Designing a nanobody against a SWIM zinc finger family protein

The target is a SWIM zinc finger family protein from an unclassified Endozoicomonas, possibly just one domain of it: MHSLNPDLIDLFRAKTAQRGVDYFRRNKVISLELDDETGILSGQVKGSEGRVYLVDIELNPYPDDPAEDAVSGTCTCPIQFNCKHVCALMLRAEKHFGRGSN

The starting nanobody, numbered sequentially along the chain, is: EVQLVESGGGLVEAGGSLRLSCVASGLTFSRYLMAWFRQVPGQEREFVSHISWSGRITYYADSVKGRFTISRDNAKNAMYLQMNELKPDDTAVYYCAATRSRNYKPGEPSSYSFWGQGTQVTVSS

A model of the two together, with the target as the first chain:
């Protein structure tokens, strides 16, 4: 089990974060791409019953004060914004880039 | 010292269009997530739309999706709401709101730190 970044989890409400961690650990994130020019993180997250949701996240361009950080992410799921799928994609991105993929 | 000032409201017939503006001062505008809310007297403020720092991520209430377009111009410290195909049910005072809160929910007014005074939109049938 890989370590999770507790600061990233705190960007979401507690129930959303718990569900996002579950999705991340169950490998529901099936694609991940960062567009360095726009700062948009994109990916696909598997849902129930074979559904695949498309997620787009704008990374905070001003990370100088983590206490004031926020998340702005959309998803094609019924929740649409800052859902568990957004959380799962951010966790996958942290694992991917935190392991030296820069 | 932070001020958000809405403008562009008015009276319009159903099916018409209006463009609202929100001009900010006293804050570093590009650091803020922005939203539009609206309120009918006697009701709670209703979420209308959200826009990310760069404007690339937008989110709309179902009641306005496809008719309203949110945008921002960080060089002018301004956010806009283009409202097309207006309906009498869109009649409300429209507020702009700003936040940097890490745990915000876009549909919850308590998530926003700064608010404008509002601009009235009235749609006649």
């Amino acid at each position: 089990m890989h370590s999770l970044n507790p600061d990233l989890i705190d960007l979401f409400r507690a129930k959303t974060a718990q569900r996002g961690v579950d999705y991340f650990r169950r490998n529901k994130v099936i694609s991940l791409e960062l567009d360095d020019e726009t700062g948009i993180l994109s990916g696909q997250v598997k849902g129930s019953e074979g559904r695949v949701y498309l997620v787009d996240i704008e990374l905070n361009p001003y990370p100088d004060d983590p206490a004031e950080d926020a998340v702005s992410g959309t998803c094609t799921c019924p929740i649409q914004f800052n859902c568990k799928h957004v959380c799962a994609l951010m966790l996958r991105a942290e694992k991917h880039f935190g392991r030296g993929s820069n | 010292e932070v001020q958000l000032v809405e403008s562009g409201g008015g009276l319009v017939e159903a099916g018409g269009s209006l463009r609202l503006s929100c001009v900010a001062s006293g804050l570093t505008f590009s650091r803020y997530l922005m939203a539009w809310f609206r309120q009918v007297p006697g009701q709670e403020r209703e979420f209308v739309s959200h826009i990310s720092w760069s404007g690339r991520i937008t989110y709309y209430a179902d009641s306005v999706k496809g008719r309203f377009t949110i945008s921002r111009d960080n060089a002018k410290n301004a956010m806009y709401l283009q409202m097309n195909e207006l309906k009498p049910d869109d009649t409300a005072v429209y507020y702009c709101a700003a936040t940097r809160s890490r745990n915000y929910k876009p549909g919850e007014p308590s998530s926003y730190s700064f608010w404008g005074q509002g601009t009235q939109v009235t749609v006649s049938s």

All structures and substitution effects here are inferred from computer predictions rather than measured.

1. The first candidate carries Ile57→Glu in CDR2, with Asn103→Leu and Tyr104→Val in CDR3. Predicted affinity falls sharply, and no reliable complex emerges. The binder's Ile57 lies against target Ile40, Asp56 and Glu58, where another carboxylate would probably be repelled. Valine also lacks the hydroxyl with which Tyr104 can hydrogen-bond to the target's Val71 backbone. Position 103 only grazes the target to begin with.

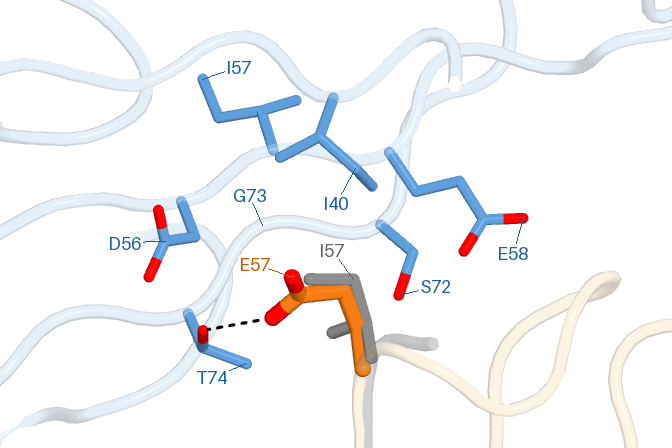
Ile57→Glu near target Ile40, Asp56 and Glu58, with the old side chain gray, the new one orange and target residues blue. Dashes in these pictures mark polar contacts in a single prediction; the text counts only contacts that most of the models share.

2. Next come Asn103→Tyr, Lys105→Ile and Pro106→Ala, all in CDR3. The modelled interaction gets stronger, and this becomes the working design. Lys105 places a positive charge beside target Arg13, whereas isoleucine keeps the contact without the repulsion. That is a plausible explanation, though the substitutions are not tested separately. Tyr103 still only brushes target Asp10, and Ala106 rests on target Phe81 as proline did.

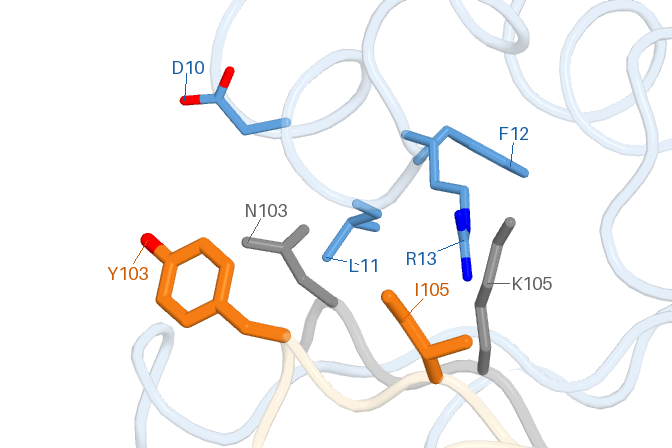
Lys105→Ile and Asn103→Tyr beside target Asp10, Leu11, Phe12 and Arg13.

3. Trp53→Pro, Ser54→Asn and Tyr59→Ala alter CDR2. Together they are predicted to weaken binding greatly, leaving the nanobody without a dependable placement. In the working design, Trp53 covers target Glu58, Asn60, Pro61 and Ala70, Ser54 hydrogen-bonds to that glutamate, and Tyr59 leans on target Gln80 and Phe81. Removing two broad aromatic surfaces could explain the loss, so little can be concluded about asparagine.

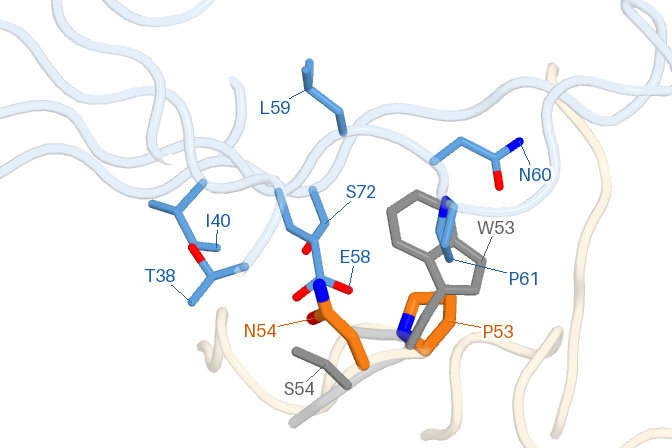
Trp53→Pro and Ser54→Asn, overlaid on the earlier pose, near target Glu58, Asn60 and Pro61.

4. With Ile57→Pro, Arg102→Trp and Tyr104→His, predicted affinity decreases steeply and the pose becomes uncertain. Ile57 spans target strand residues including Asp56, Glu58 and Thr74, and proline may distort the backbone that holds it there. Arg102 hydrogen-bonds to the backbone of target Asp7 and Pro66, an arrangement tryptophan is unlikely to copy. Histidine is probably too short to reach target Val71 as tyrosine does.

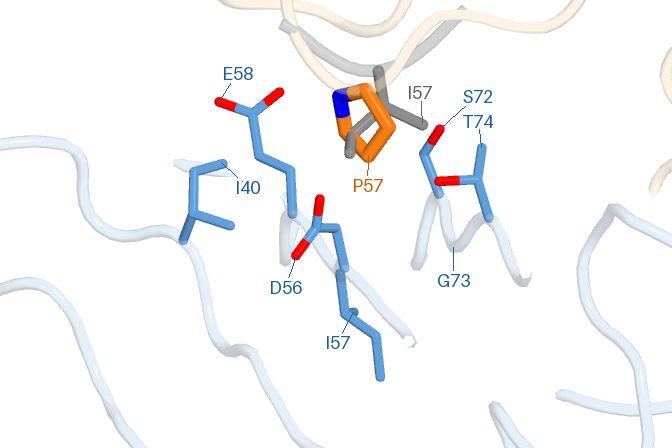
Ile57→Pro against target Asp56, Glu58 and Thr74.

5. This candidate pairs Ser30→Ala and Arg31→Thr in CDR1 with Arg100→Glu in CDR3. The modelled interaction gets much weaker. Ala30 and Thr31 still touch target Tyr62, but Ser30's hydrogen bond to it is gone, as are Arg31's salt bridges to target Asp64 and Glu68. Glu100 loses arginine's bridge to target Glu68 and finds no lasting partner. This acidic target loop appears to favor positive charge opposite it.

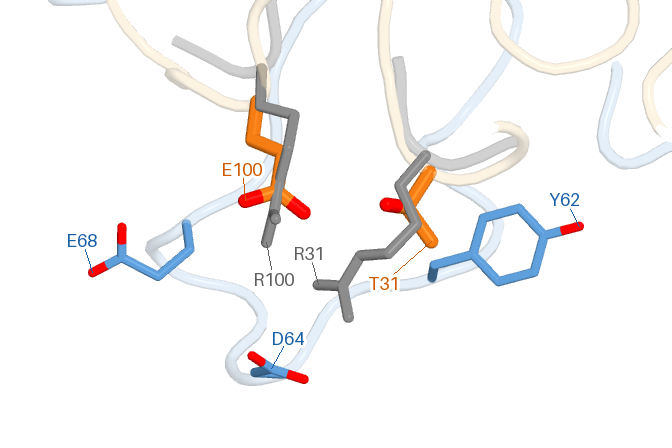
Arg31→Thr and Arg100→Glu facing target Tyr62, Asp64 and Glu68.

6. Ser52→Arg and Ile57→Met in CDR2 bring a large fall in predicted affinity, with no convincing docked arrangement. Ser52 sits against target Glu58 and hydrogen-bonds to it. Arginine offers a complementary charge, but may be too long for a spot that serine already fits. Methionine replaces the branched shape of Ile57 with a flexible chain, which may settle less well on the target's strands.

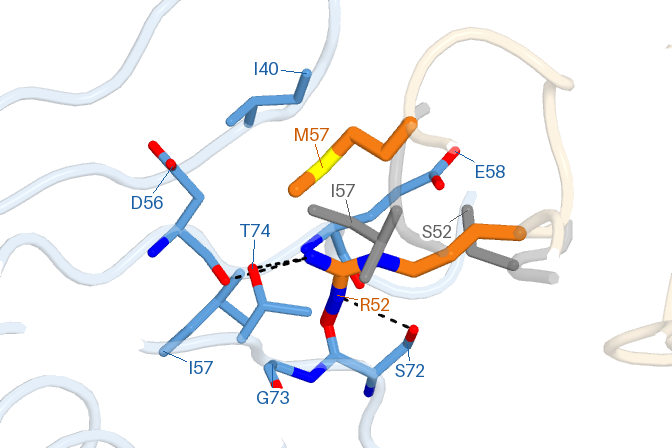
Ile57→Met and Ser52→Arg near target Asp56, Glu58 and Ser72.

7. Ser52→Phe and Ser54→Tyr are predicted to weaken binding severely, and the complex cannot be placed with confidence. Both serines hydrogen-bond to target Glu58. A small hydroxyl-bearing side chain suits close contact with a carboxylate, whereas aromatic rings probably crowd it and displace its partners.

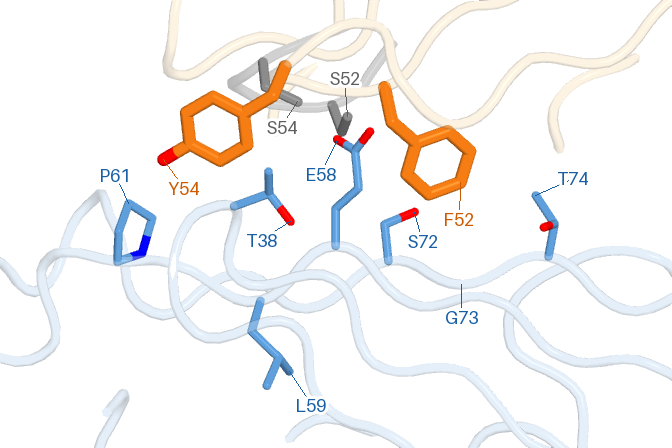
Ser52→Phe and Ser54→Tyr around target Glu58, Pro61 and Ser72.

8. For Ile57→Val, Arg100→Lys and Ser101→Tyr, predicted affinity decreases. The shorter valine keeps target Glu58, Gly73 and Thr74 but loses Ile40, Asp56 and Ser72. Lys100 stays positive yet fails to keep the salt bridge to target Glu68, and Tyr101 only skims target Ala70. Even conservative replacements can evidently give up useful contacts.

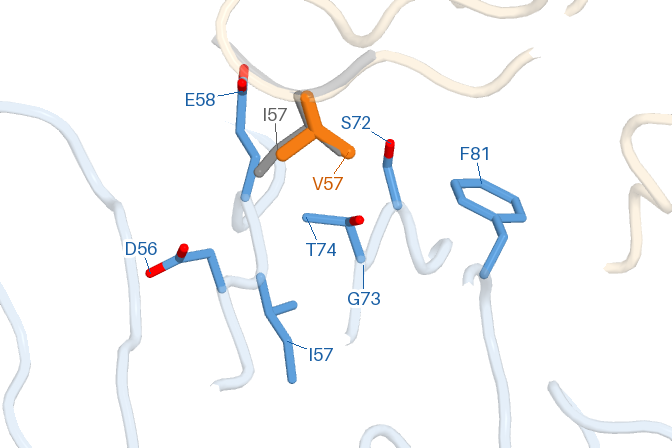
Ile57→Val against target Glu58, Gly73 and Thr74.

9. Leu33→Ile in CDR1 accompanies Ser54→Pro and Arg56→Tyr in CDR2. The modelled interaction gets far weaker and has no trustworthy pose. Leu33 makes only glancing contact, while Arg56 lies on target Thr38 and Ile40. Proline has no backbone NH to donate, so it probably breaks the backbone hydrogen bond from position 54 to target Glu58.

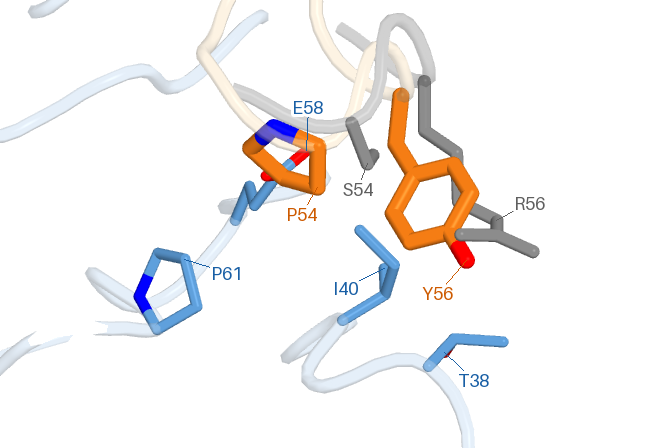
Arg56→Tyr and Ser54→Pro, overlaid on the earlier pose, near target Thr38, Ile40 and Glu58.

10. The next substitutions are Ser54→Asn and Ser101→Ala. Predicted affinity rises, and the candidate becomes the working design. Asn54 gives up serine's side-chain hydrogen bond to target Glu58 but keeps the backbone one, and the binder's Trp53 and Arg56 now form backbone hydrogen bonds to it too. CDR2 may be cupping the carboxylate more closely. Ala101 remains marginal, near target Ala67 and Ala70, although its contribution cannot be separated out. Asn54 is thus unlikely to have caused the loss in candidate 3 by itself.

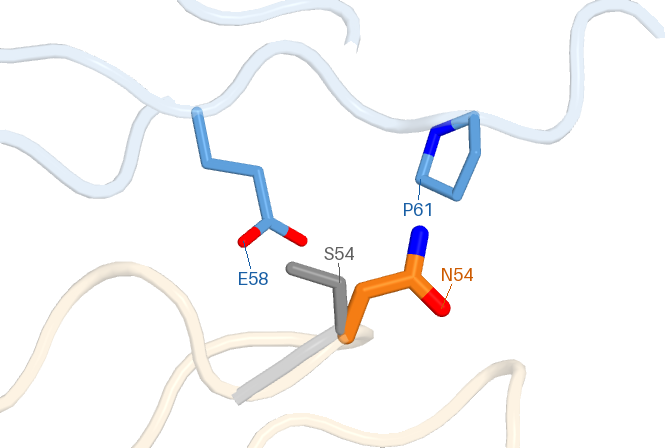
Ser54→Asn beside target Glu58 and Pro61.

11. With Trp53→Arg and Ala106→Pro, predicted affinity falls a long way. Arg53 gains a salt bridge to target Glu68 but abandons tryptophan's packing across target Glu58 to Pro61. The hydrogen bonds from binder His50 to target Ser72 and from binder Arg56 to target Glu58 also disappear. Pro106 touches target Phe81 just as alanine does, which suggests that the main cost is losing the ring, even with a new charge pair in exchange.

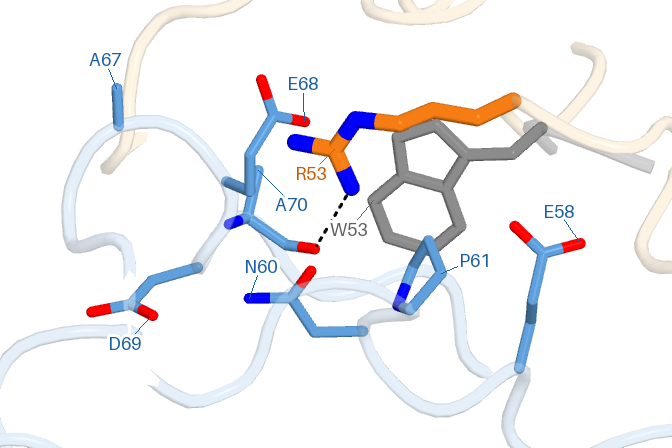
Trp53→Arg among target Glu58, Pro61, Glu68 and Ala70.

12. Arg31→Phe, Ala101→Ile and Tyr104→Phe make the modelled interaction much weaker, and no well-defined complex results. Phe31 cannot supply arginine's salt bridge to target Asp64, and Phe104 lacks the hydroxyl that bonds to the target's Val71 backbone. Isoleucine adds bulk where alanine hardly meets the target. Any of these could contribute.

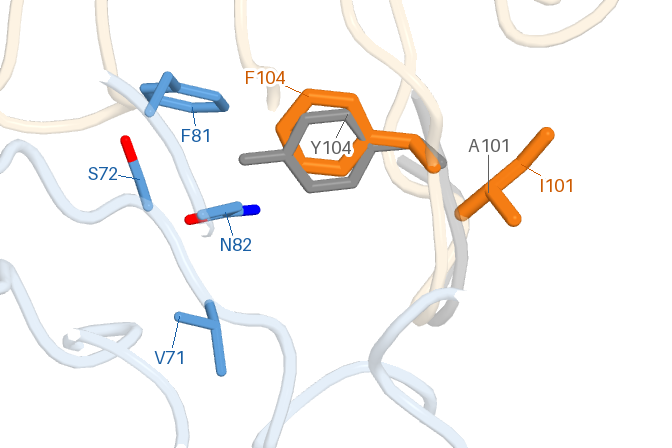
Tyr104→Phe and Ala101→Ile, overlaid on the earlier pose, with target Val71, Ser72 and Phe81.

13. This candidate has Trp53→His, Arg102→Lys and Ile105→Gln. Predicted affinity decreases greatly, and the binder's position is unresolved. Histidine offers less surface than tryptophan. Arg102 both hydrogen-bonds to the target's Asp7 backbone and forms a salt bridge with target Asp69, a double role that lysine's single amino group may not fill. Glutamine makes the contact with target Arg13 more polar.

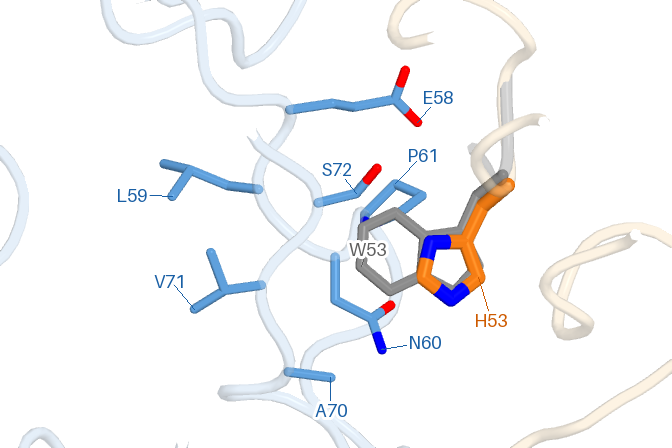
Trp53→His, overlaid on the earlier pose, near target Glu58, Asn60, Pro61 and Ala70.

14. Arg31→Lys, Tyr59→Pro and Tyr104→Phe are predicted to weaken binding substantially. Lys31 stays on target Tyr62 but loses the salt bridge to Asp64, and Pro59 keeps target Phe81 but loses Gln80. Phe104 no longer hydrogen-bonds to target Val71 or packs on Phe81, and merely grazes the surface. The tyrosine hydroxyl may therefore help hold its ring in place.

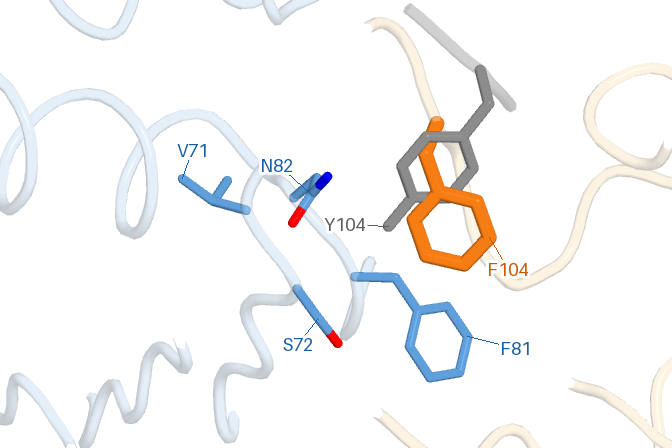
Tyr104→Phe near target Val71, Ser72, Phe81 and Asn82.

15. After Ser52→Gly, Tyr59→Asp and Tyr104→Gln, predicted affinity falls steeply, with no credible pose. Glycine removes a hydroxyl partner of target Glu58. The other substitutions take away both tyrosine rings that lie on target Phe81, and smaller polar side chains are probably poor company for that hydrophobic residue.

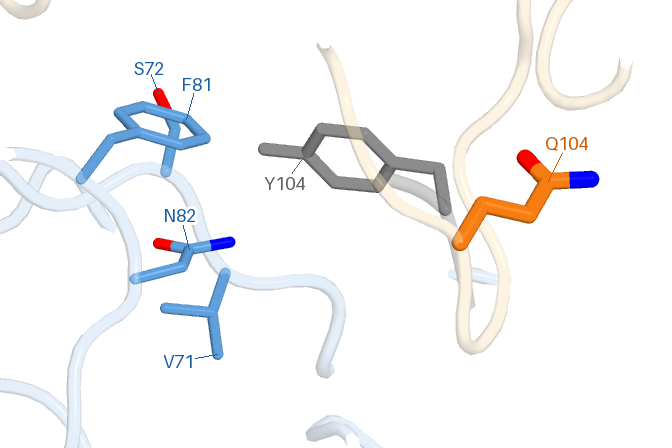
Tyr104→Gln, overlaid on the earlier pose, near target Val71 and Phe81.

16. Ile57→Arg is combined with Tyr103→Phe. The modelled interaction gets far weaker, and the docking is unreliable. Although target Asp56 and Glu58 are nearby, position 57 seems to need isoleucine's close fit more than an opposite charge. Tyr103 packs on target Leu11 and Phe12 in the working design, which phenylalanine could plausibly do too, so arginine is the likelier cause.

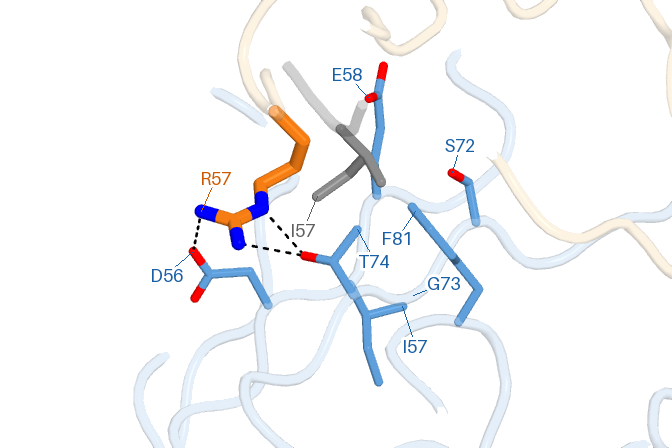
Ile57→Arg against target Asp56, Glu58 and Thr74.

17. Trp53→Tyr and Tyr59→Ser lead to a large decrease in predicted affinity, again without a settled pose. Tyrosine is aromatic, but may not cover the patch that tryptophan spans from target Glu58 and Pro61 to Ala70 and Ser72. Serine keeps a hydroxyl at position 59 while losing the ring that meets target Gln80 and Phe81.

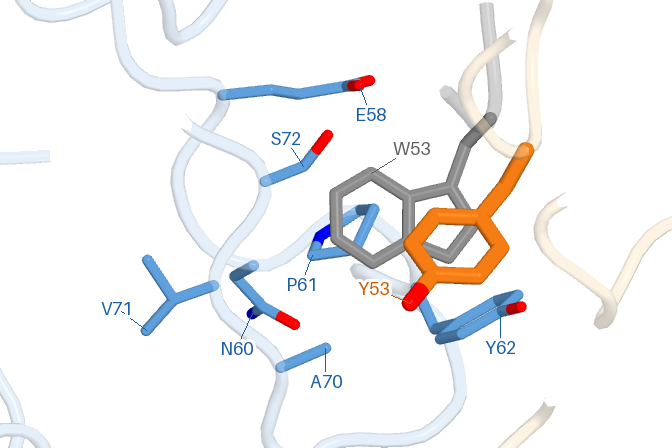
Trp53→Tyr near target Glu58, Pro61, Ala70 and Ser72.

The best design overall is candidate 10, which carries Ser54→Asn, Ser101→Ala, Asn103→Tyr, Lys105→Ile and Pro106→Ala. Its interface is modelled with confidence, and its predicted affinity is far above that of the starting nanobody.

Its sequence is: EVQLVESGGGLVEAGGSLRLSCVASGLTFSRYLMAWFRQVPGQEREFVSHISWNGRITYYADSVKGRFTISRDNAKNAMYLQMNELKPDDTAVYYCAATRARYYIAGEPSSYSFWGQGTQVTVSS

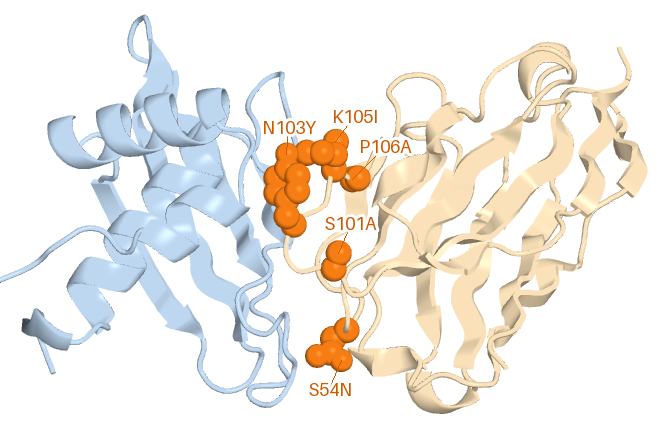
The final complex, with the target pale blue, the binder pale orange and the side chains that differ from the start as orange spheres.

The predictions favor a CDR2 that wraps closely around target Glu58. That means a small hydrogen-bonding serine at binder position 52, a broad tryptophan at 53, a compact polar residue with a free backbone NH at 54, and isoleucine at 57 to fit the target's strands. Around target Phe81 they favor the binder's His50, Tyr59 and Tyr104, with the last keeping its hydroxyl for the target's Val71 backbone.

Opposite the target's acidic loop, from Asp64 to Asp69, the predictions favor arginine over lysine at binder positions 31, 100 and 102. Near target Leu11, Phe12 and Arg13, they favor an aromatic residue at 103 and an uncharged, hydrophobic one at 105.

They argue against acidic side chains facing the target's carboxylates, positive charge beside its Arg13, proline in the contacting part of CDR2, bulky replacements for binder Ser52, and smaller substitutes for the aromatic anchors. Because every candidate changes several residues at once, each preference for an individual position remains an inference.